# Changing a minibinder against an oyster ryncolin-4-like protein

The target, a ryncolin-4-like protein from Ostreidae, or possibly one domain of it: MDGSTDFQGKKWADYARGNDAIHVLTKAGNQKLRIDVTRFSGVSGNATYSTFIVNNATNKYKLTIGGYKGSAGFKDNMSYHNGMYFSTTDSGNDQYGSNCAEKFGNGWWFNQCHRSNLNGKDYRKPSSAFNALTWYKWSDKNLHGHLKSAQMMIKPK

The starting binder, 66 residues long: EEVFSADNVWLFIKRNDLVFIASSSSGDEIAFSSESEPKDKIEILEVTDDYIKFEYNGKKYKLRLR

Predicted starting complex, target first:
């Protein structure tokens, strides 16, 4: 009992309900994605993606994402994941070949492996662990992209 | 059964699951837990091309996709 949030969805079945919902919400292309993040120092950043589409289960919830706009000094760490299938600890569909999801312990649109991991572990305190909630090269010094918090939102265009 | 339109709401996602819905047009919100503890999770009941039905705190809701 480490006091952290304990939803640690690991397997394909753990993500199916939510990903099916996100698929039907996004398939027509009429929604955009907003991401808000905060460092442990209190600095905030945000991104908006005017293209955010998640495919159906048969197509492994493939991500289509683009049209980045971000707050000053923020980074586009979702385009690295554009076109990736969703992977889980029991269903590896990444470009790495050794199942990044198993290594990181969560489901995500892994590539080789990631530049963002917004399903990463919430350590609830500063940590250098690479499996943490992550936005690459955007964190407090020596935290390897580890964030205090992240929020994903789907909004009408 | 309360009904929302996807054109009028912000939909909050945590761990690739819907966790919170806020109305953008009326200022009314249905607050679902977005905290680290899963006390007030949405239970998705049905997903179709036209709507999502879900349950929250024993009440049923419908989110229209158009």
């Amino acid at each position: 009992m480490d006091g952290s949030t304990d939803f640690q969805g690991k397997k394909w079945a753990d993500y199916a309900r939510g990903n099916d919902a996100i698929h039907v919400l996004t398939k027509a292309g009429n929604q955009k994605l907003r991401i808000d993040v905060t460092r442990f120092s209190g600095v905030s950043g945000n991104a908006t993606y005017s293209t955010f589409i998640v495919n159906n289960a048969t197509n492994k919830y493939k991500l289509t994402i683009g049209g980045y706009k971000g707050s000053a000094g923020f980074k586009d760490n979702m385009s690295y994941h554009n076109g990736m299938y969703f992977s889980t600890t029991d269903s590896g569909n990444d470009q790495y070949g050794s199942n990044c999801a198993e290594k990181f312990g969560n489901g995500w649109w892994f590539n080789q492996c990631h530049r963002s991991n917004l399903n990463g572990k919430d350590y609830r305190k500063p940590s250098s662990a690479f499996n943490a909630l992550t936005w690459y090269k955007w964190s407090d010094k020596n935290l390897h992209g580890h964030l205090k918090s992240a929020q994903m939102m789907i909004k009408p265009k | 059964e309360e009904v929302f339109s996807a054109d009028n709401v912000w939909l909050f996602i945590k761990r690739n699951d819907l966790v919170f819905i806020a109305s953008s047009s009326s200022g009314d919100e249905i607050a679902f837990s977005s905290e680290s503890e899963p006390k007030d999770k949405i239970e998705i009941l049905e997903v179709t091309d036209d709507y999502i039905k879900f349950e929250y705190n024993g009440k049923k809701y419908k989110l229209r996709l158009r």

The site combined a helical surface, spanning target residues D14 to K27, with the neighboring strand from Q151 to P156. The binder's second strand paired with that strand through backbone hydrogen bonds from L11 and I13. Binder R15 and N16 reached toward target loop residues F7 and N119, while L18, V47, I52 and L65 covered the helical surface. Binder E43 and D49 formed salt bridges with target R17 and K27, respectively.

All structures here were predicted, and every effect on binding was computed from them, not measured. Each mutant was compared with the baseline, the best design up to that point, and its changes were kept only where stated.

## F12A, I13Y, I52A and L63N

This mutant gave a large predicted loss. It could not be placed reliably on the target, so its contacts are unknown. Binder I13 had nestled among target I22, M152 and I154, where tyrosine may be too large. The alanines also removed surface that F12 had laid against target M153, and I52 against the helix.

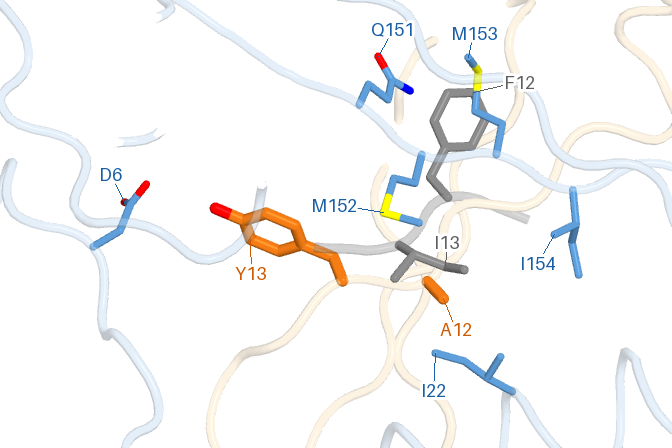
Binder I13Y and F12A near target I22 and Q151 to I154, with old side chains gray, new ones orange and target residues blue. Here and below, any dashes link polar atoms that lie close in one sampled model; the discussion ignores those that don't recur across predictions.

## A6K and W10V

Together, A6K and W10V were predicted to be neutral. Binder V10 still touched target M153 and K155, suggesting that the large indole was dispensable. K6 lay against target L25 and hydrogen-bonded to N30, while binder I13 lost its backbone hydrogen bond to target Q151.

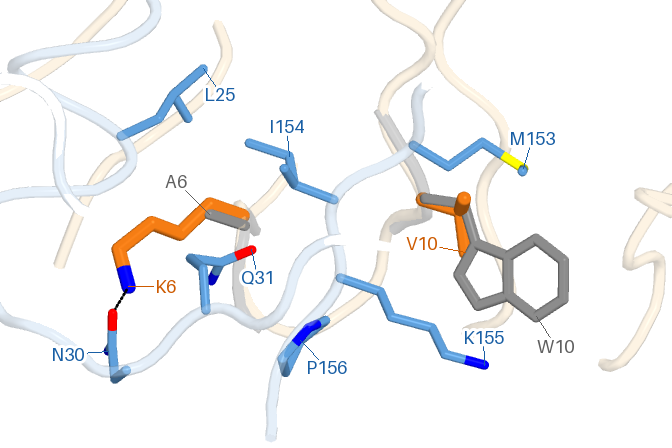
Binder W10V and A6K with target L25, N30, M153 and K155.

## I13S, N16I, L18Y and I52L

The modelled interface deteriorated sharply, leaving no trustworthy arrangement. Two changes reversed the local chemistry: serine put a small polar group into the hydrophobic site of binder I13, and isoleucine could not reproduce the side-chain hydrogen bonding available to N16 beside target N19 and N119. Either could have hurt, as could the changes facing the helix.

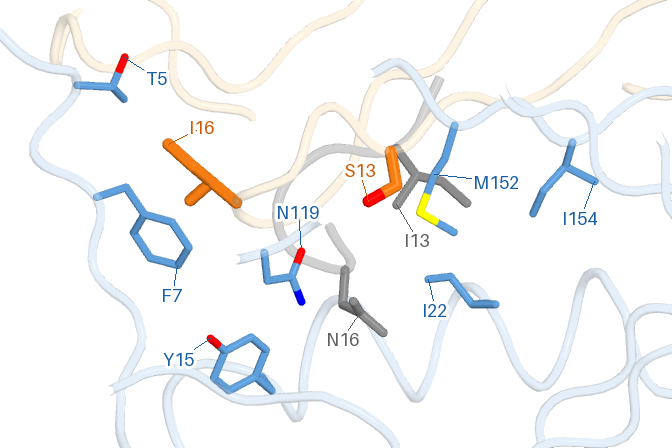
Binder N16I and I13S, laid onto the baseline pose, near target Y15, I22, N119 and M152.

## F12N, I13R, K41E and V47S

Predicted binding was greatly reduced, and the complex was too uncertain to read. Arginine at binder position 13 would bring a charge toward target I22 and I154, a plausible cost. F12N and V47S also withdrew nonpolar surface from target M153 and V24, respectively.

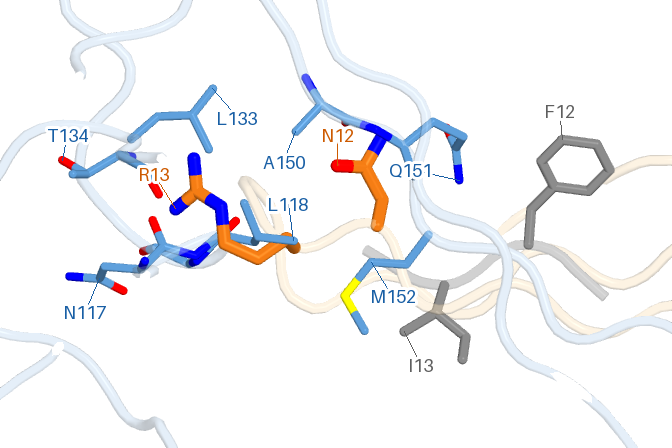
Binder I13R and F12N, laid onto the baseline pose, near target N119, Q151 and M152.

## R15K, D17L, E37D and I44Y

These changes were predicted to be strongly deleterious. Binder K15 engaged target N119 and G120 but gave up the arginine's hold on F7. L17 only grazed the helix, and Y44 sat against target A21 instead of R17. The binder moved, breaking the salt bridge between its D49 and target K27, so the damage seems to have spread across the interface.

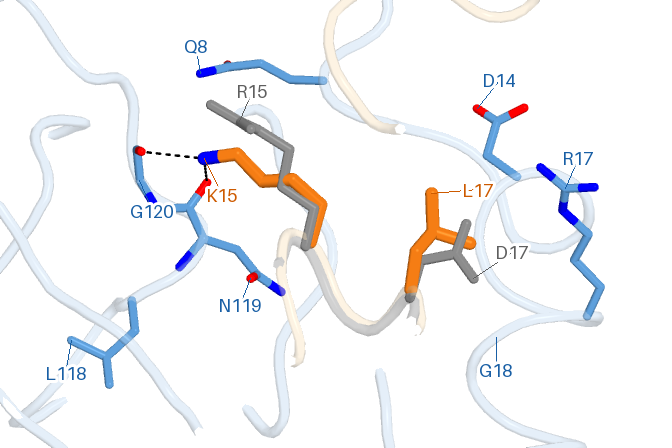
Binder R15K and D17L with target D14, G18, N119 and G120.

## F12N, K41P, I44M and D49N

The result was a predicted loss. Binder N12 hydrogen-bonded to target Q151 but no longer covered M153, and N49 traded the K27 salt bridge for a hydrogen bond to target N30. The binder settled differently, with P41 on target R17 and M44 on A21, V24 and L25. These new contacts apparently did not repay the old ones.

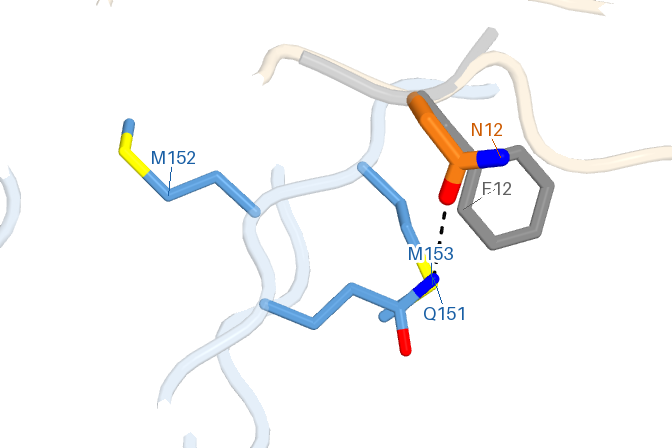
Binder F12N beside target Q151, M152 and M153.

## L11V, I13H, S36T and K41H

Here the modelled interface deteriorated severely. Binder V11 kept its strand pairing, and positions 36 and 41 made no persistent contact. H13 retained target I22 but lost side-chain contact with M152 and I154, as might be expected of a polar ring in a greasy site. The binder shifted, and its R15 and N16 lost hydrogen bonds to target F7, N119 and N19.

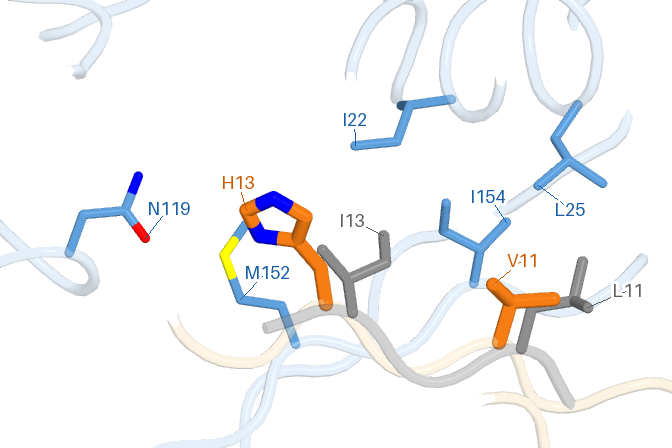
Binder I13H and L11V with target I22, L25, M152 and I154.

## W10V, F12Y, S36P and T48K

Predicted binding was reduced. Binder V10 and Y12 touched the same target residues as their predecessors, while P36 and K48 contributed little contact. The visible losses were nearby: binder I13 let go of target Q151 and I154, and R15 lost its hydrogen bond to the target F7 backbone. Which change caused this was unclear.

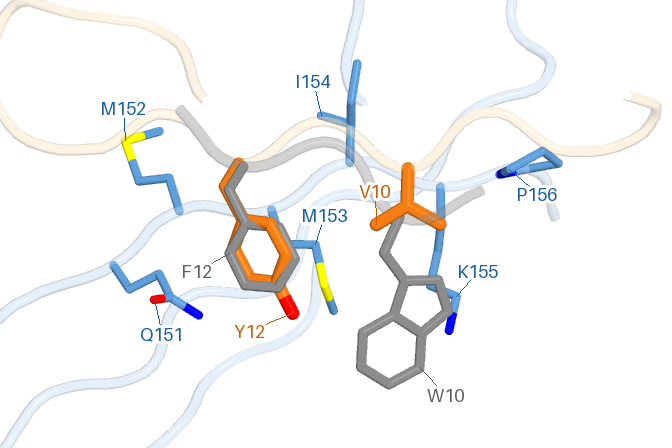
Binder W10V and F12Y along the target strand from Q151 to P156.

## F12Y and E43R

This pair was predicted to be deleterious. Binder Y12 preserved the contacts with target Q151 and M153, but E43R replaced a salt-bridge partner of target R17 with a like charge, which could account for the loss. The hydrogen bonds from binder I13 to target Q151 and from R15 to target F7 also disappeared.

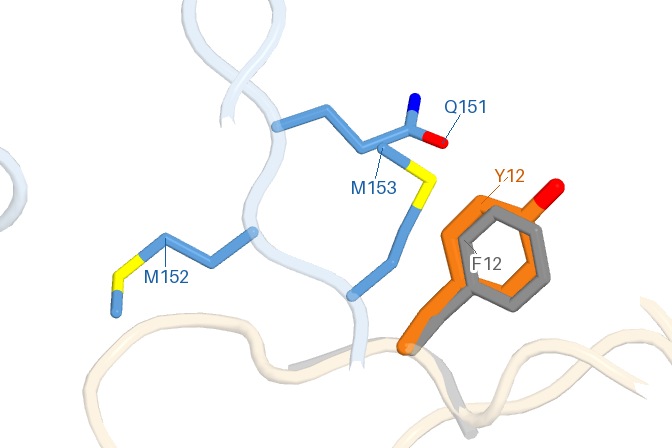
Binder F12Y against target Q151, M152 and M153.

## D17F and D49N

A large predicted loss followed, with no dependable placement of the binder. Binder D17 had sat against target G18, where a phenyl ring may be hard to fit, and D49N removed the charge paired with target K27. An earlier mutant carrying D49N had still docked, which casts some suspicion on D17F without isolating it.

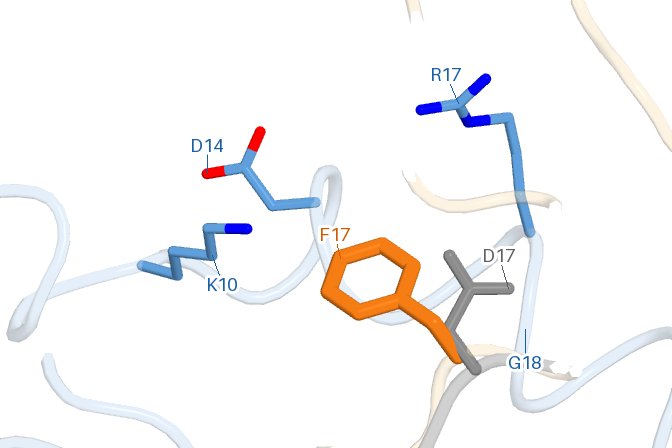
Binder D17F near target K10, D14, R17 and G18.

## A6V and F12Y

With these changes the modelled interface deteriorated. Binder V6 lost the alanine's faint contacts, while Y12 stayed on target Q151 and M153. The binder moved, separating its I52 from target A21 and again dropping the hydrogen bonds to target Q151 and F7. The local contacts did not explain why such modest changes should move it.

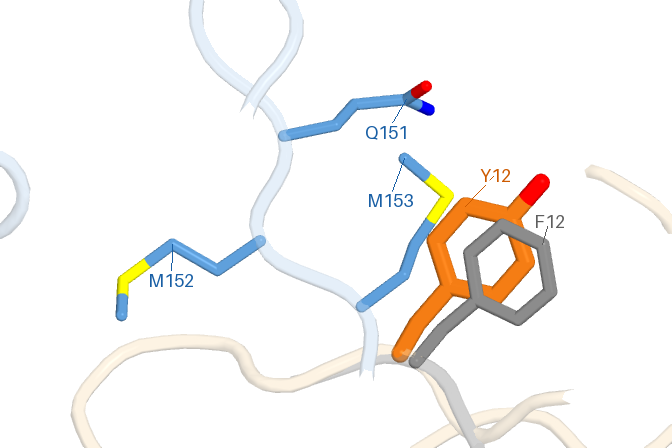
Binder F12Y next to target Q151, M152 and M153.

## I13V, E43K, I44L and T48D

Predicted binding was much reduced. Binder V13, one carbon smaller, still reached target I22 and I154 but kept only its backbone bond to M152. K43 lost the salt bridge with target R17, and L44 moved onto A21 and V24. In the shifted complex, binder D49 and R15 also lost polar anchors, so the cost cannot be assigned to valine alone.

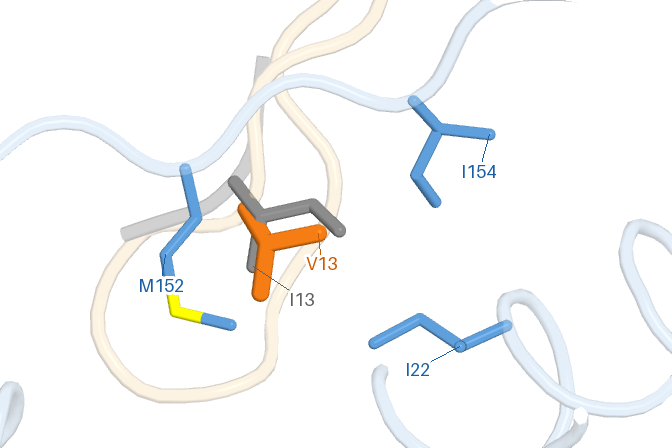
Binder I13V among target I22, M152 and I154.

## I13M and L63V

These two changes produced a predicted loss. Binder M13 kept target I22 and M152 but missed I154, and V63 gave up a marginal contact with target L25. Binder R15 and L18 also loosened from target F7 and A21, respectively. Hydrophobicity alone may not suffice at position 13, where the branched shape of isoleucine seems to fit better.

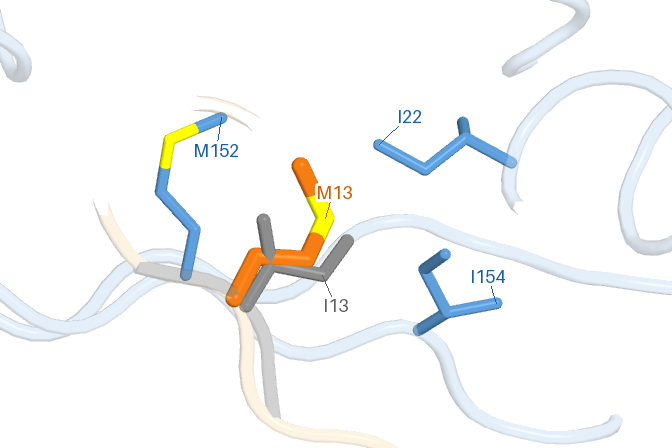
Binder I13M among target I22, M152 and I154.

## W10V, F12Y, D17Q and L65I

This combination was predicted to be beneficial, and it became the baseline. Binder Q17, longer than aspartate and uncharged, hydrogen-bonded to the backbone of target D14. I65 stayed on target V24 and L25, V10 kept K155, Y12 kept Q151 and M153, and binder L11 gained target I154. Since W10V and F12Y had appeared together in a predicted loss, D17Q or L65I may have made the difference, though neither was tested alone.

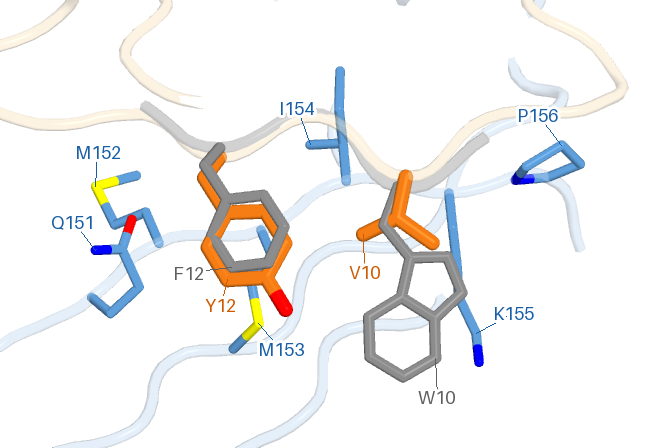
Binder F12Y and W10V along target Q151 to P156.

## L11V and S24L

The modelled interface improved, and both changes joined the baseline. Binder S24 had made no lasting contact, whereas L24 reached target P156, adding nonpolar contact at the end of the strand. V11 gave up side-chain contact with target I154 but kept the backbone pairing and L25. Binder A6 also gained a backbone hydrogen bond to target Q31, and V10 regained M153. The new leucine is an appealing explanation, but valine's preference for strands may have helped too.

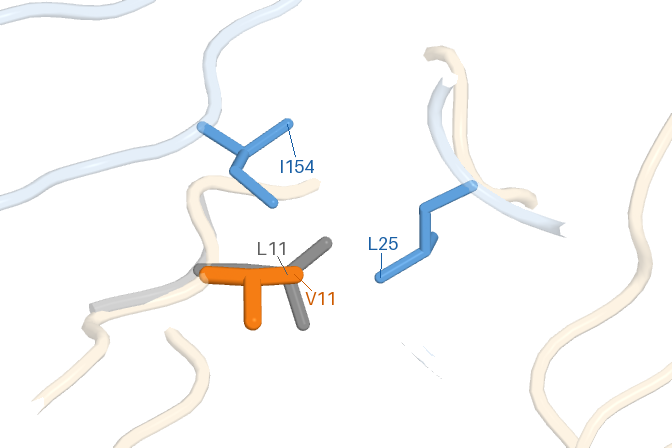
Binder L11V beside target L25 and I154.

## L24Q, D49Q, I52F and I65M

These changes brought a large predicted loss. Binder Q24 left target P156, and Q49 lost the K27 salt bridge. F52 touched only target L25, where isoleucine had also covered A21 and V24, and M65 withdrew from the helix. The binder shifted, perhaps because the ring and the longer methionine fitted that surface poorly.

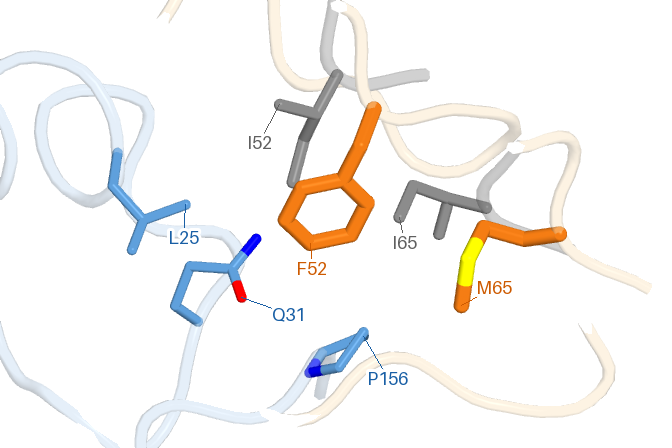
Binder I52F and I65M, with the old binder laid onto the new pose, near target L25, Q31 and P156.

## A6I and R15N

Predicted binding was essentially unchanged, and the baseline stood. Binder I6 exchanged the hydrogen bond to target Q31 for contact with L25. N15 still lay against target F7 and kept its backbone bond to N119, but lacked the arginine's hydrogen bond to F7. That bond, missing from several weaker models, was therefore probably not essential in itself.

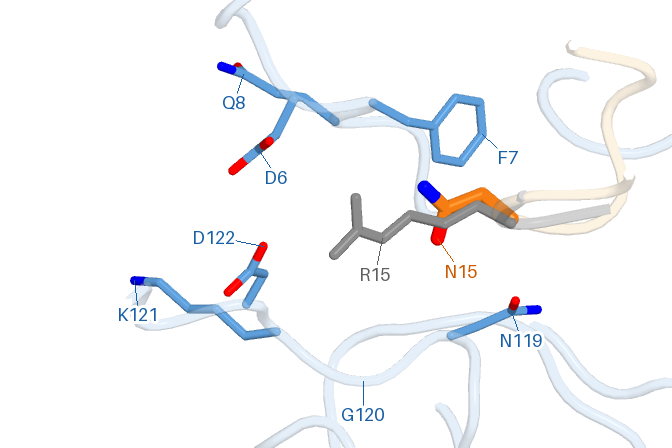
Binder R15N near target F7, N119 and G120.

## V11E, Y12S, I13F and Q17I

This set was predicted to be highly deleterious, and no credible complex emerged. On the binder's pairing strand, E11 would place a charge beside target L25, S12 would uncover M153, and F13 might crowd I22 and I154. Q17I also removed a polar side chain that, in this baseline, rested against target F7.

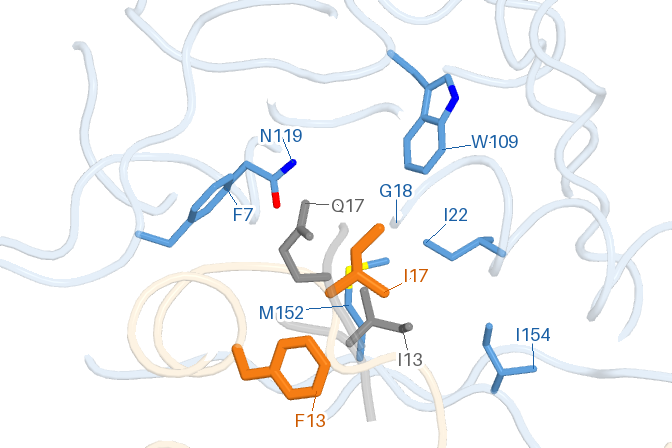
Binder Q17I and I13F, laid onto the baseline pose, near target F7, G18, I22 and I154.

## What the target wants from a binder

The best design carried W10V, L11V, F12Y, D17Q, S24L and L65I. Its modelled interface was confident, and its predicted binding was far better than that of the start.

Its sequence: EEVFSADNVVVYIKRNQLVFIASLSSGDEIAFSSESEPKDKIEILEVTDDYIKFEYNGKKYKLRIR

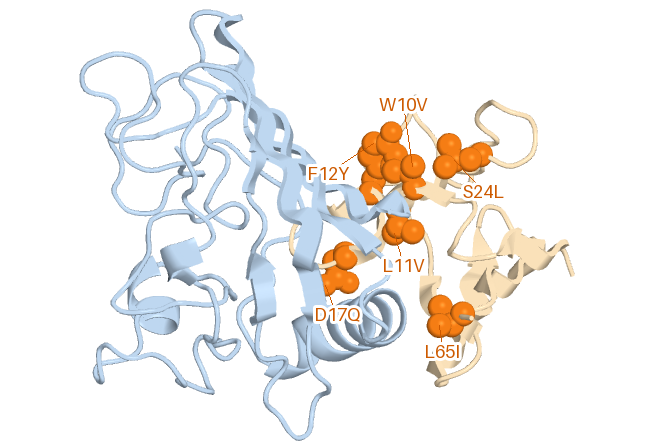
The final complex, with the target pale blue, the binder pale orange and side chains that differ from the start as orange spheres.

The predictions favor a binder strand paired with target M152 and I154, with isoleucine at binder position 13 reaching I22. Every replacement there accompanied a predicted loss, although none was made alone. Along that strand they favor an aliphatic residue at 11 and an aromatic one at 12 over target M153, while valine suffices at 10. Leucine at binder position 24 can extend the nonpolar contact to target P156.

Against target A21, V24 and L25, the models favor branched aliphatic side chains at binder positions 18, 47, 52 and 65. Around this core they favor isoleucine at 44 beside target R17, aspartate at 49 for target K27, and asparagine at 16 for target N19 and N119. Glutamine suited binder position 17, and positions 6 and 15 allowed some variation.

The changes to avoid, judging from combined mutants, are charged, polar or bulky groups at binder position 13, small polar residues at 12, hydrophobic ones at 17, and positive charge at 43, near target R17.